The binding site on this DUF2442 domain-containing protein poses a problem of mixed chemistry. Its loops, strands and helices place aromatic and aliphatic side chains among acidic and basic ones, so an antibody must cover nonpolar surface without stranding charged groups away from water or a partner.

Target sequence: MYPSVIKVTAETDYQIVVEFDNKESGILDLKPYLTVGVFRKLADPAVFNTVKVSFDTVEWANGVDLDPEFIYDKCIKKQSGQRLEGGVSLS

Starting antibody Fv: VH: QVQLVQSGAEVKKPGASVKVSCKASGYTLTGSLIHWVRQAPGQGLEWMGRIYYDNGETKYAPRLQDRVTMTRDTSTSTVYMELSSLRSEDTAVYYCARSGKRRYEFYWGQGTTVTVSS VL: DVVMTQSPLSLPVTLGQPASISCKSSQSLPPEIVRSGLHWFQQRPGQSPRRLIYKFSKRDSGVPDRFSGSGSGTDFTLKISRVEAEDVGVYYCMQLVELPYTFGQGTRLEIK

Structure prediction before any mutation:
């Protein structure tokens, strides 16, 4: 069961910040998808900025939405546990 | 076992309104999108709109937007579709259909026949 | 609006033989990104519709494995590997990607 989106904010450069019901949050970059079929309309910032939480995911004013599994798998999570004192990741 | 139950058949005159109900029996519609779809005699399916049960938010087909209203009553687990200014071409079977989270729920009501004749 | 076009509109089939129904969309419907995507419904004579396939290719609960959905982009197919008498009815594709949601015209499957 993938977590549901409970909050979304449109950011610059076709990114969205999402919060999930499992207390995680992340950033999803939508630029790679803006030339694909029904998603082309999102390239207009006026449309892109209409994003809101709908049901368990996000939706734009034209009804285009995303698979919540896709959102969770593709976003870069801020609460991943990679934070160390001083903000440096170890590899 | 768990079913969507719609109100009974209606006969209406042109210019009237009809309000069809769709009720979950034995459970709540929490977390559901409820679609309304109609089918004129011998014709295909036409999507009319949807309502998100939890907050009442609606989206309507543009061709019907000025005449359709969808509402819900959370105390009775019931959604309603009202179509106003009825015309003979609104004669159809009206279905509600529930979709739940993650697409593994999609159930149809039994349908409500609405006949518009003078 | 995204227009969904089915072919054929009438499909007579011999019992036990395969059947194939095409659904084409006027816009690309990418499979992995969208929440709901494309569904296939069966409507038996005198009954409400029943979902067979969701999100392009996923079989709904209780649907026999002789039904399969496939396709990408603008071209989608419902296949029945061996038609049975109970399969008589009208089949619809539906896109749930962009408002307003739209159905194909329907394909009437009959036993000849």
């Amino acid at each position: 069961m993938y977590p549901s989106v409970i909050k979304v904010t449109a950011e610059t450069d076709y990114q969205i910040v999402v919060e999930f019901d499992n207390k995680e949050s992340g950033i999803l970059d939508l630029k790679p998808y803006l030339t694909v079929g029904v998603f082309r309309k999102l390239a207009d910032p006026a449309v892109f900025n209409t994003v809101k939480v709908s049901f368990d995911t996000v939706e734009w004013a034209n009804g285009v939405d995303l698979d919540p599994e896709f959102i969770y798998d593709k976003c870069i999570k801020k609460q991943s546990g990679q934070r160390l004192e001083g903000g440096v990741s170890l590899s | 076992q768990v079913q969507l139950v719609q109100s009974g058949a209606e006969v209406k005159k042109p210019g009237a309104s009809v309000k069809v109900s769709c009720k979950a029996s034995g459970y709540t519609l929490t977390g559901s999108l409820i679609h309304w779809v109609r089918q004129a005699p011998g014709q295909g399916l036409e999507w009319m709109g949807r309502i998100y049960y939890d907050n009442g938010e609606t989206k309507y087909a543009p061709r019907l937007q000025d005449r359709v209203t969808m509402t819900r009553d959370t105390s009775t687990s019931t959604v309603y579709m009202e179509l106003s200014s009825l015309r003979s071409e609104d004669t159809a079977v009206y279905y509600c259909a529930r979709s739940g989270k993650r697409r593994y729920e999609f159930y149809w009501g039994q349908g409500t026949t609405v006949t518009v004749s003078s | 609006d995204v227009v969904m076009t089915q072919s054929p509109l009438s499909l007579p089939v011999t019992l036990g033989q395969p059947a194939s129904i095409s659904c084409k969309s006027s816009q690309s419907l990418p499979p992995e990104i969208v929440r709901s995507g494309l569904h296939w419904f069966q409507q038996r004579p005198g009954q409400s519709p029943r979902r067979l396939i969701y999100k392009f290719s996923k079989r709904d609960s209780g649907v026999p494995d002789r039904f399969s959905g496939s396709g990408s982009g603008t071209d989608f197919t419902l296949k029945i590997s061996r038609v049975e008498a109970e399969d008589v009815g009208v089949y619809y594709c539906m896109q749930l990607v962009e408002l307003p949601y739209t159905f194909g015209q329907g394909t009437r499957l009959e036993i000849k």

Residues are numbered sequentially along each chain, not by an antibody convention. All structures and effects on binding are computed estimates, presumably reasonable but not measured. Each candidate is made from the best design so far, called the baseline, and compared with it.

## Candidate 1

The edit is heavy-chain lysine 101 to arginine, in CDR-H3, where the lysine rests against target Phe55 and Asp56. The predicted effect on binding is essentially null, and the baseline stands. Arginine keeps the charge and the Phe55 contact but no longer lies against Asp56, so its broader tip appears to add nothing.

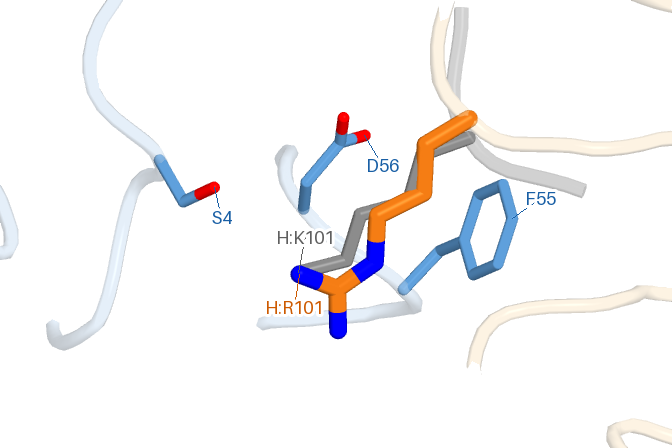
Heavy-chain lysine 101 (gray) to arginine (orange), with target Ser4, Phe55 and Asp56 in blue. Only one of the repeated predictions is pictured each time, with dashes for its possible hydrogen bonds; some don't hold up in repeat predictions, and the text doesn't count them.

## Candidate 2

Heavy-chain glutamate 57 to tyrosine is combined with light-chain isoleucine 33 to asparagine and lysine 55 to histidine. The glutamate (CDR-H2) and lysine (CDR-L2) form salt bridges with target Lys52 and Asp67, respectively. The isoleucine (CDR-L1) sits against target Tyr33, Phe39 and Phe70 and shares a backbone hydrogen bond with Asp67.

The combination likely disfavors complex formation and is dropped. Both salt bridges disappear, and asparagine keeps the backbone bond but loses target Tyr33. Lost charge pairing and a polar amide among aromatic rings are both plausible costs.

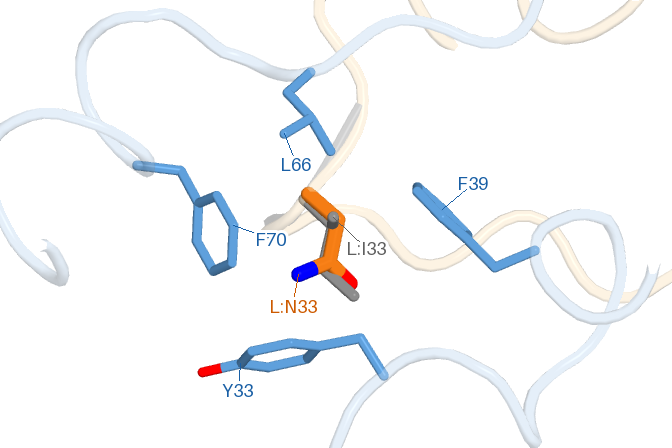
Light-chain isoleucine 33 to asparagine, with target Tyr33, Phe39, Leu66 and Phe70.

## Candidate 3

Heavy-chain serine 99 to glutamate alters a CDR-H3 residue with no persistent target contact. Should this edit be made, recognition is expected to continue much as before, so it is not kept. Glutamate also fails to engage the target, which probably explains the indifference.

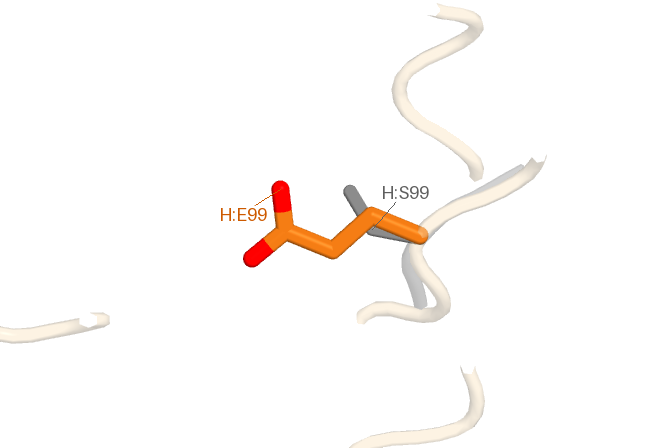
Heavy-chain serine 99 to glutamate, with no target residue near enough to draw.

## Candidate 4

Heavy-chain glycine 31 to aspartate accompanies light-chain glutamate 98 to leucine. The glycine (CDR-H1) only grazes target Phe55. The glutamate (CDR-L3) forms a salt bridge with target Lys41, hydrogen-bonds to Asn62 and lies against Val64.

Introduced into the baseline, the pair produces no net change in modelled binding and is not retained. Aspartate remains marginal, while leucine gives up the polar bonds and settles against target Val38 and Asn62. New nonpolar contact may offset the lost salt bridge.

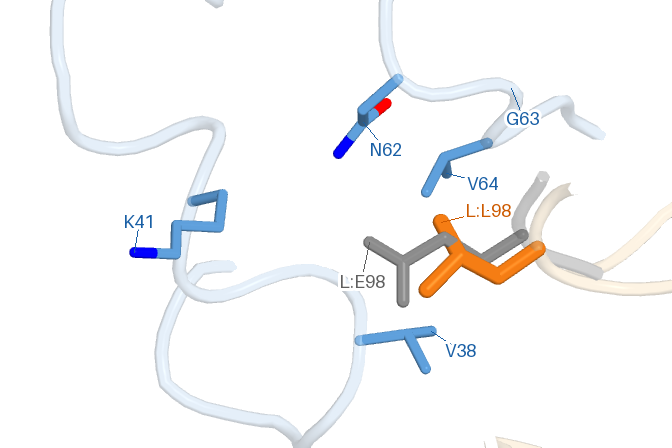
Light-chain glutamate 98 to leucine, with target Val38, Lys41, Asn62 and Val64.

## Candidate 5

The edits are light-chain glutamate 32 to aspartate and leucine 99 to serine. The glutamate (CDR-L1) brushes target Asp67 and Phe70. The leucine (CDR-L3) covers target Asn62 and Gly63, with a backbone hydrogen bond to Asn62.

The computed effect on binding is unfavorable, and neither edit is kept. Aspartate behaves like its predecessor, but serine loses the packing and backbone bond, and light-chain Glu98 loses its hydrogen bond to target Asn62. This suggests, without isolating the cause, that leucine's bulk helps seat the loop.

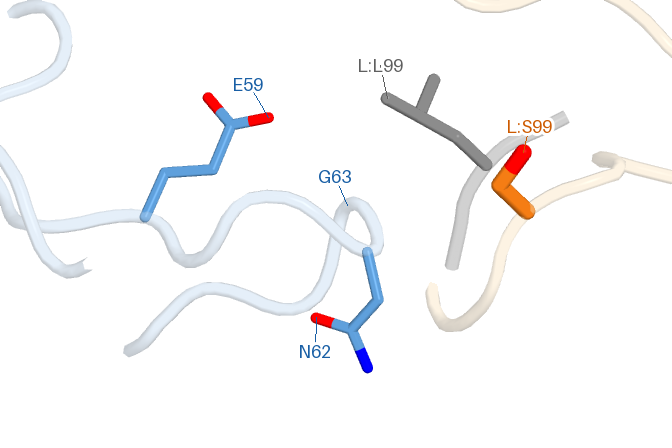
Light-chain leucine 99 to serine, with target Glu59, Asn62 and Gly63.

## Candidate 6

This candidate carries heavy-chain arginine 50 to histidine, lysine 59 to leucine and arginine 102 to histidine. In CDR-H2, Arg50 forms a salt bridge with target Glu59, and Lys59 skims target Ala61. In CDR-H3, Arg102 just reaches target Asp56.

The edits likely leave complex formation unaffected and are set aside. The salt bridge goes and none of the new side chains engages firmly. However, heavy-chain Tyr52 now hydrogen-bonds to target Glu59 and light-chain Arg35 meets target Pro68, which may compensate.

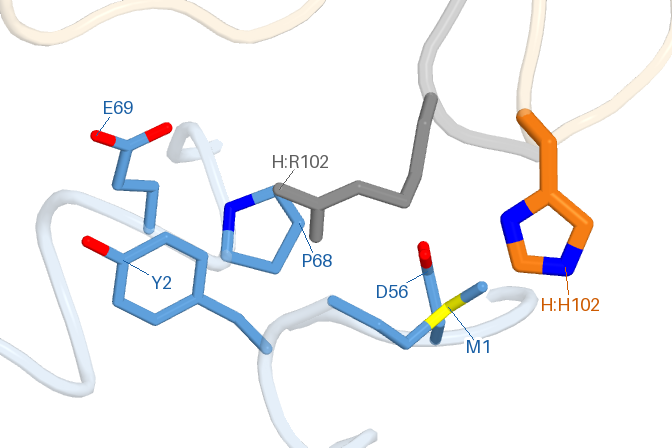
Heavy-chain arginine 102 to histidine, with target Met1, Tyr2, Asp56, Pro68 and Glu69.

## Candidate 7

Light-chain proline 30 to leucine changes a CDR-L1 residue lying against target Val36 and Phe39. With this edit, recognition is predicted to improve, and the candidate becomes the baseline.

Leucine touches the same residues. Nearby, light-chain Arg35 trades packing against target Asp65 for Pro68, and light-chain Gln27 leaves target Val38. Leucine may fit the nonpolar patch better, or removing proline's backbone constraint may let the loop settle.

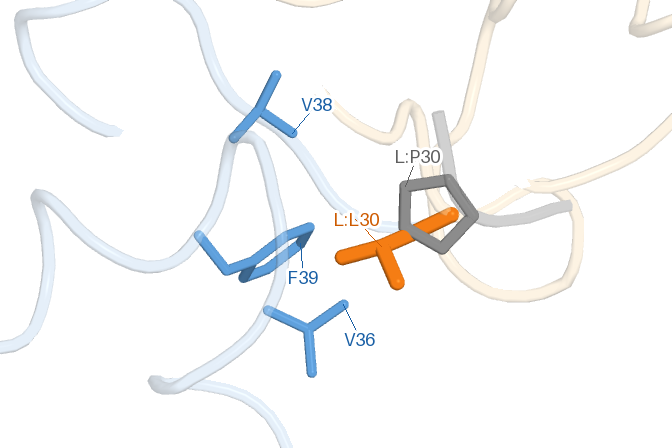
Light-chain proline 30 to leucine, with target Val36, Val38 and Phe39.

## Candidate 8

The edits are light-chain glutamine 27 to tryptophan and valine 97 to methionine. The glutamine (CDR-L1) hydrogen-bonds to target Arg40. The valine (CDR-L3) touches target Val38 and, in this baseline, shares a backbone hydrogen bond with Val64.

Together they produce a loss in predicted binding and are discarded. Tryptophan spreads over target Gly37, Val38, Arg40 and Lys41 but loses the hydrogen bond, while methionine makes only glancing contacts. The added coverage apparently cannot replace well-placed bonds and a compact fit.

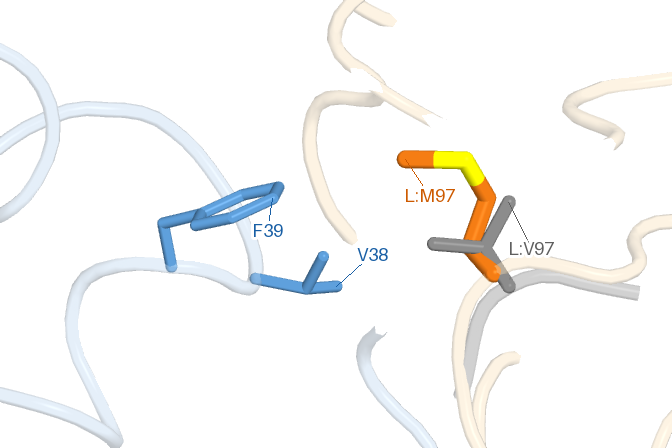
Light-chain valine 97 to methionine, with target Val38 and Phe39.

## Candidate 9

Heavy-chain glycine 31 to isoleucine and arginine 102 to threonine replace residues that lightly touch target Phe55 and Ser4, respectively. The expected effect on binding is about null, leaving the baseline in place. Isoleucine now leans on target Phe55, threonine has no stable contact, and heavy-chain Lys59 bonds to the backbone of target Ala61. These gains may be too peripheral to matter, or may be offset by losing the arginine.

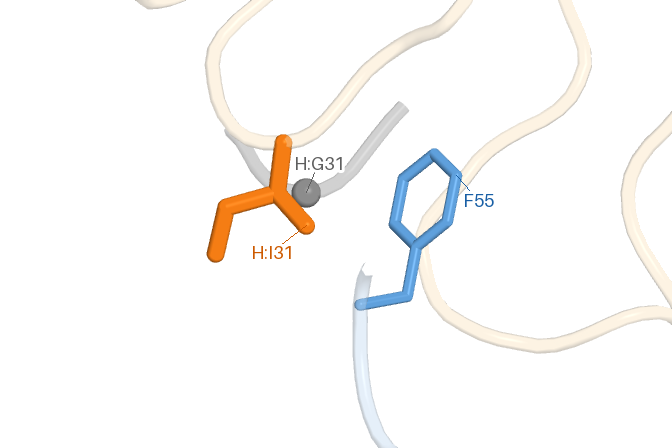
Heavy-chain glycine 31 to isoleucine, with target Phe55.

## Candidate 10

Light-chain glutamate 98 to histidine replaces the residue that engages target Lys41, Asn62 and Val64. It likely disfavors complex formation strongly and is rejected.

Histidine lies against target Val38, Asn62 and Val64 without the salt bridge or hydrogen bond, and light-chain Gln27 loses its bond to target Arg40. Leucine also gave up glutamate's polar bonds in candidate 4 without a net penalty, so their loss is probably not the whole explanation. The rigid, polar ring may also fit poorly.

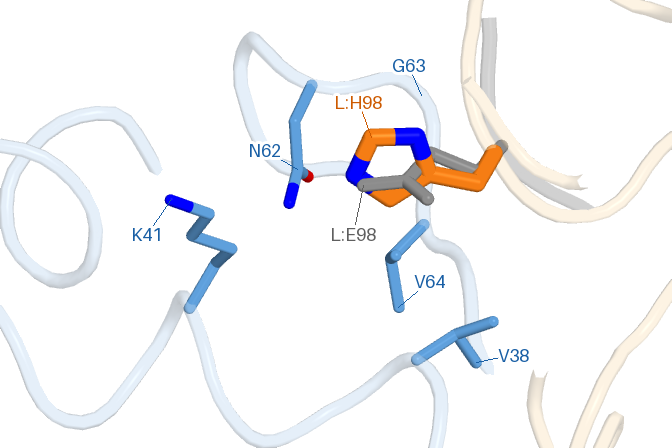
Light-chain glutamate 98 to histidine, with target Val38, Lys41, Asn62 and Val64.

## Candidate 11

Light-chain leucine 99 to lysine changes the residue seated on target Asn62 and Gly63. Should it be made, recognition is predicted to deteriorate, so leucine stays.

Lysine forms a salt bridge with target Glu59, but heavy-chain Arg50 loses its own, and the backbone bond moves from target Asn62 to Gly63. Light-chain Val97 and Glu98 also lose hydrogen bonds. The new charge seems to take over an already paired partner while unsettling CDR-L3.

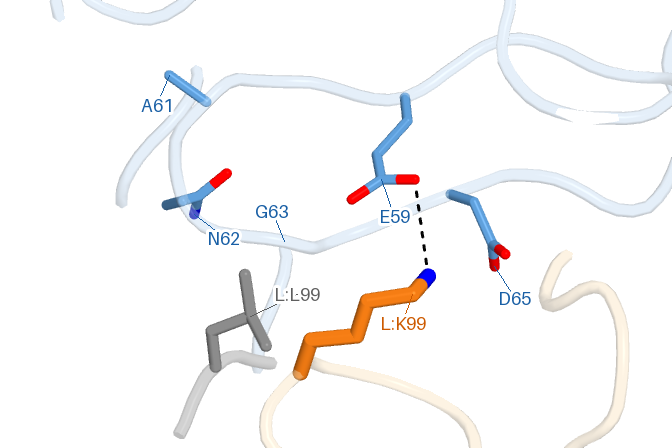
Light-chain leucine 99 to lysine, with target Glu59, Asn62 and Gly63.

## Candidate 12

Heavy-chain glycine 31 to aspartate returns, now with light-chain arginine 35 to lysine. The glycine grazes target Phe55. The arginine (CDR-L1) forms a salt bridge with target Asp56, touches Thr57 and Pro68, and makes a backbone hydrogen bond to Asp65.

Introduced into the baseline, the pair produces a gain in computed binding, and both edits are carried forward. Lysine keeps these contacts except Thr57, aspartate stays marginal, and light-chain Ser36 gains a hydrogen bond to target Asp65. A slimmer cation may allow that bond, although neither edit is tested alone.

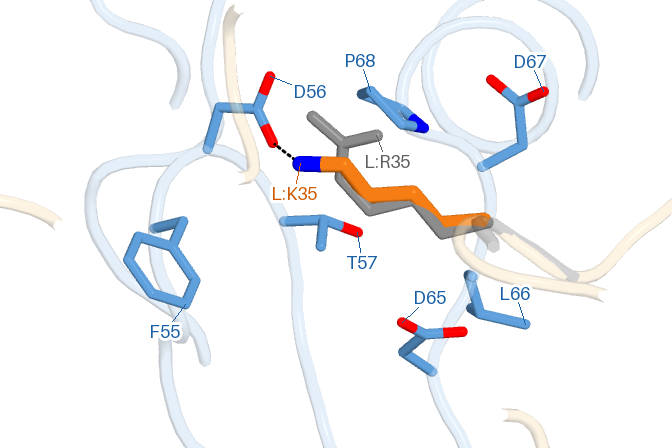
Light-chain arginine 35 to lysine, with target Asp56, Thr57, Asp65 and Pro68.

## Candidate 13

Heavy-chain serine 32 to threonine joins light-chain isoleucine 33 to threonine and serine 36 to isoleucine. The heavy-chain serine (CDR-H1) has no regular partner. The isoleucine contacts target Tyr33, Phe39, Phe70 and the Asp67 backbone, and light-chain Ser36 bonds to target Asp65.

The predicted effect on binding is highly unfavorable, and the baseline is unchanged. The antibody shifts on the target, the new side chains make only faint contact, and light-chain Lys35 loses its hold on target Asp56, Asp65 and Pro68. Removing nonpolar bulk and a hydrogen bond together plausibly unseats CDR-L1.

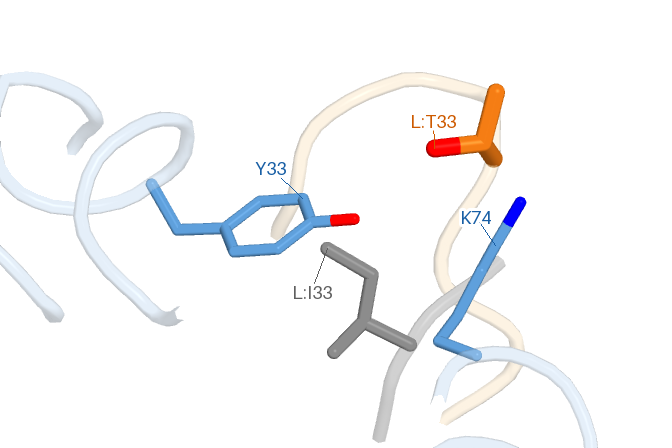
Light-chain isoleucine 33 to threonine, with the old binder laid onto the new pose beside target Tyr33 and Lys74.

## Candidate 14

The edits are light-chain leucine 30 to isoleucine and leucine 99 to glutamate. The former leucine contacts target Val36 and Phe39, and the latter Asn62 and Gly63. The pair likely disfavors complex formation and is not adopted.

Isoleucine preserves its contacts, though light-chain Ser36 loses its bond to target Asp65. Glutamate keeps the backbone bond to target Asn62 but no longer packs against it, and lies close to target Glu59. Repulsion between these carboxylates is a reasonable suspect.

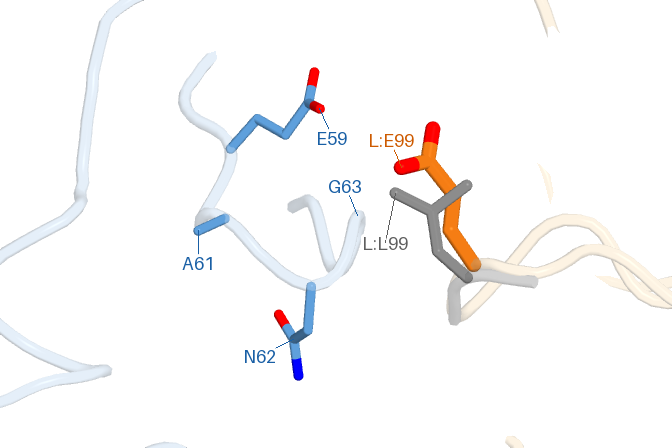
Light-chain leucine 99 to glutamate, with target Glu59, Ala61, Asn62 and Gly63.

## Candidate 15

Heavy-chain lysine 101 to arginine is combined with light-chain leucine 30 to aspartate and isoleucine 33 to leucine. On the target, the lysine touches Phe55, the leucine Val36 and Phe39, and the isoleucine Tyr33, Phe39, Phe70 and Asp67.

With these edits, recognition is expected to continue about unaltered, and none is kept. Arginine and the new leucine reproduce the old contacts, whereas aspartate only brushes target Val36. This tolerance hints that candidate 7 owes more to removing proline than to leucine's packing, unless the companion edits mask a loss.

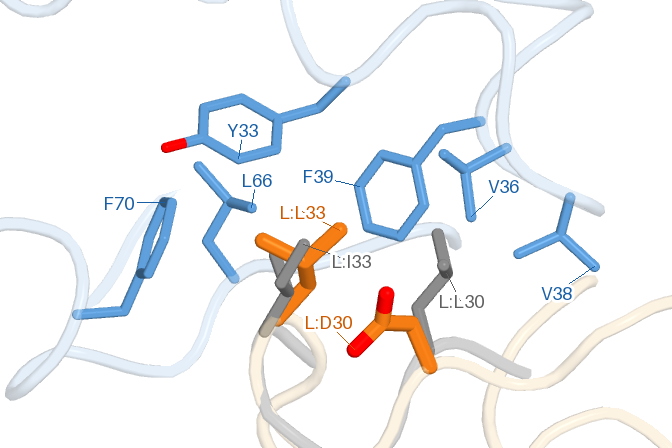
Light-chain isoleucine 33 to leucine and leucine 30 to aspartate, with target Tyr33, Val36, Phe39 and Phe70.

## Candidate 16

Heavy-chain serine 99 to aspartate accompanies light-chain lysine 35 to arginine and aspartate 60 to alanine. The lysine engages target Asp56, Asp65 and Pro68, while the serine and the CDR-L2 aspartate have no sustained target contact.

The set produces a gain in modelled binding and becomes the baseline. The restored arginine adds packing against target Thr57 and Asp65, and the other edited positions remain out of contact. Heavy-chain Arg102 now lies against target Phe55 and Asp56 and bonds to the Phe55 backbone. The new aspartate may orient CDR-H3 indirectly, but no single edit can be credited.

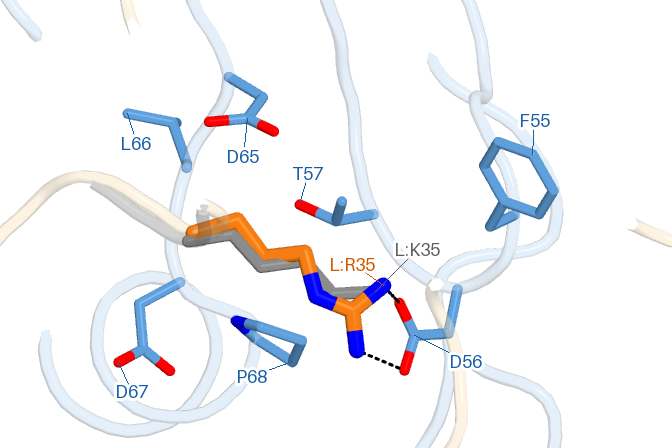
Light-chain lysine 35 to arginine, with target Asp56, Thr57, Asp65 and Pro68.

## Final design and preferences of the site

Candidate 16 is the best design overall, with predicted binding far better than at the start. Its net edits are heavy-chain glycine 31 to aspartate and serine 99 to aspartate, and light-chain proline 30 to leucine and aspartate 60 to alanine.

Final sequence: VH: QVQLVQSGAEVKKPGASVKVSCKASGYTLTDSLIHWVRQAPGQGLEWMGRIYYDNGETKYAPRLQDRVTMTRDTSTSTVYMELSSLRSEDTAVYYCARDGKRRYEFYWGQGTTVTVSS VL: DVVMTQSPLSLPVTLGQPASISCKSSQSLLPEIVRSGLHWFQQRPGQSPRRLIYKFSKRASGVPDRFSGSGSGTDFTLKISRVEAEDVGVYYCMQLVELPYTFGQGTRLEIK

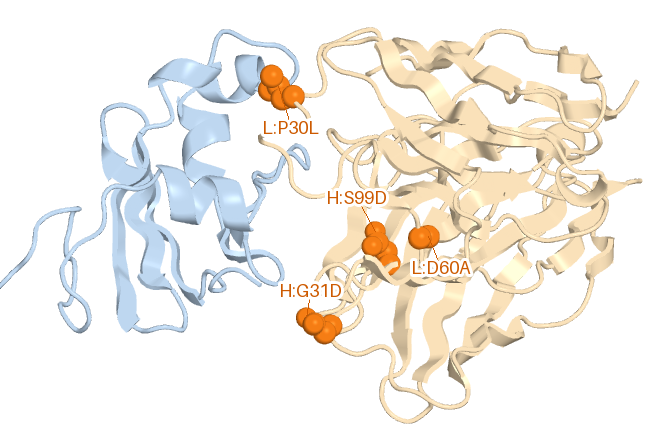
The final complex, with the target pale blue, the binder pale orange and side chains that differ from the start as orange spheres.

The predictions favor an interface carried mainly by the light chain. In CDR-L1, they favor isoleucine or leucine at position 33 against target Tyr33, Phe39 and Phe70, arginine or lysine at 35 for target Asp56, and serine at 36 beside target Asp65. Leucine is preferred to proline at light-chain 30. In CDR-L3, they favor Val97 and Leu99, whose backbones pair with target Val64 and Asn62, and Glu98 facing target Lys41, although leucine appears tolerable there.

The favored heavy chain surrounds target Phe55 with Asp31, Leu33, Tyr52, Lys101 and Arg102, and seems more permissive. Heavy-chain Arg50 and Glu57 and light-chain Lys55 complement the charges of target Glu59, Lys52 and Asp67, respectively, though the first pairing appears replaceable.

The predictions argue most directly against histidine at light-chain 98 and lysine at light-chain 99. Combined edits also caution against small polar residues at light-chain 33, serine or glutamate at light-chain 99, and added bulk at light-chain 27, 36 and 97. Overall, they favor keeping the backbone hydrogen bonds of CDR-L1 and CDR-L3 over gaining side-chain contacts at their expense.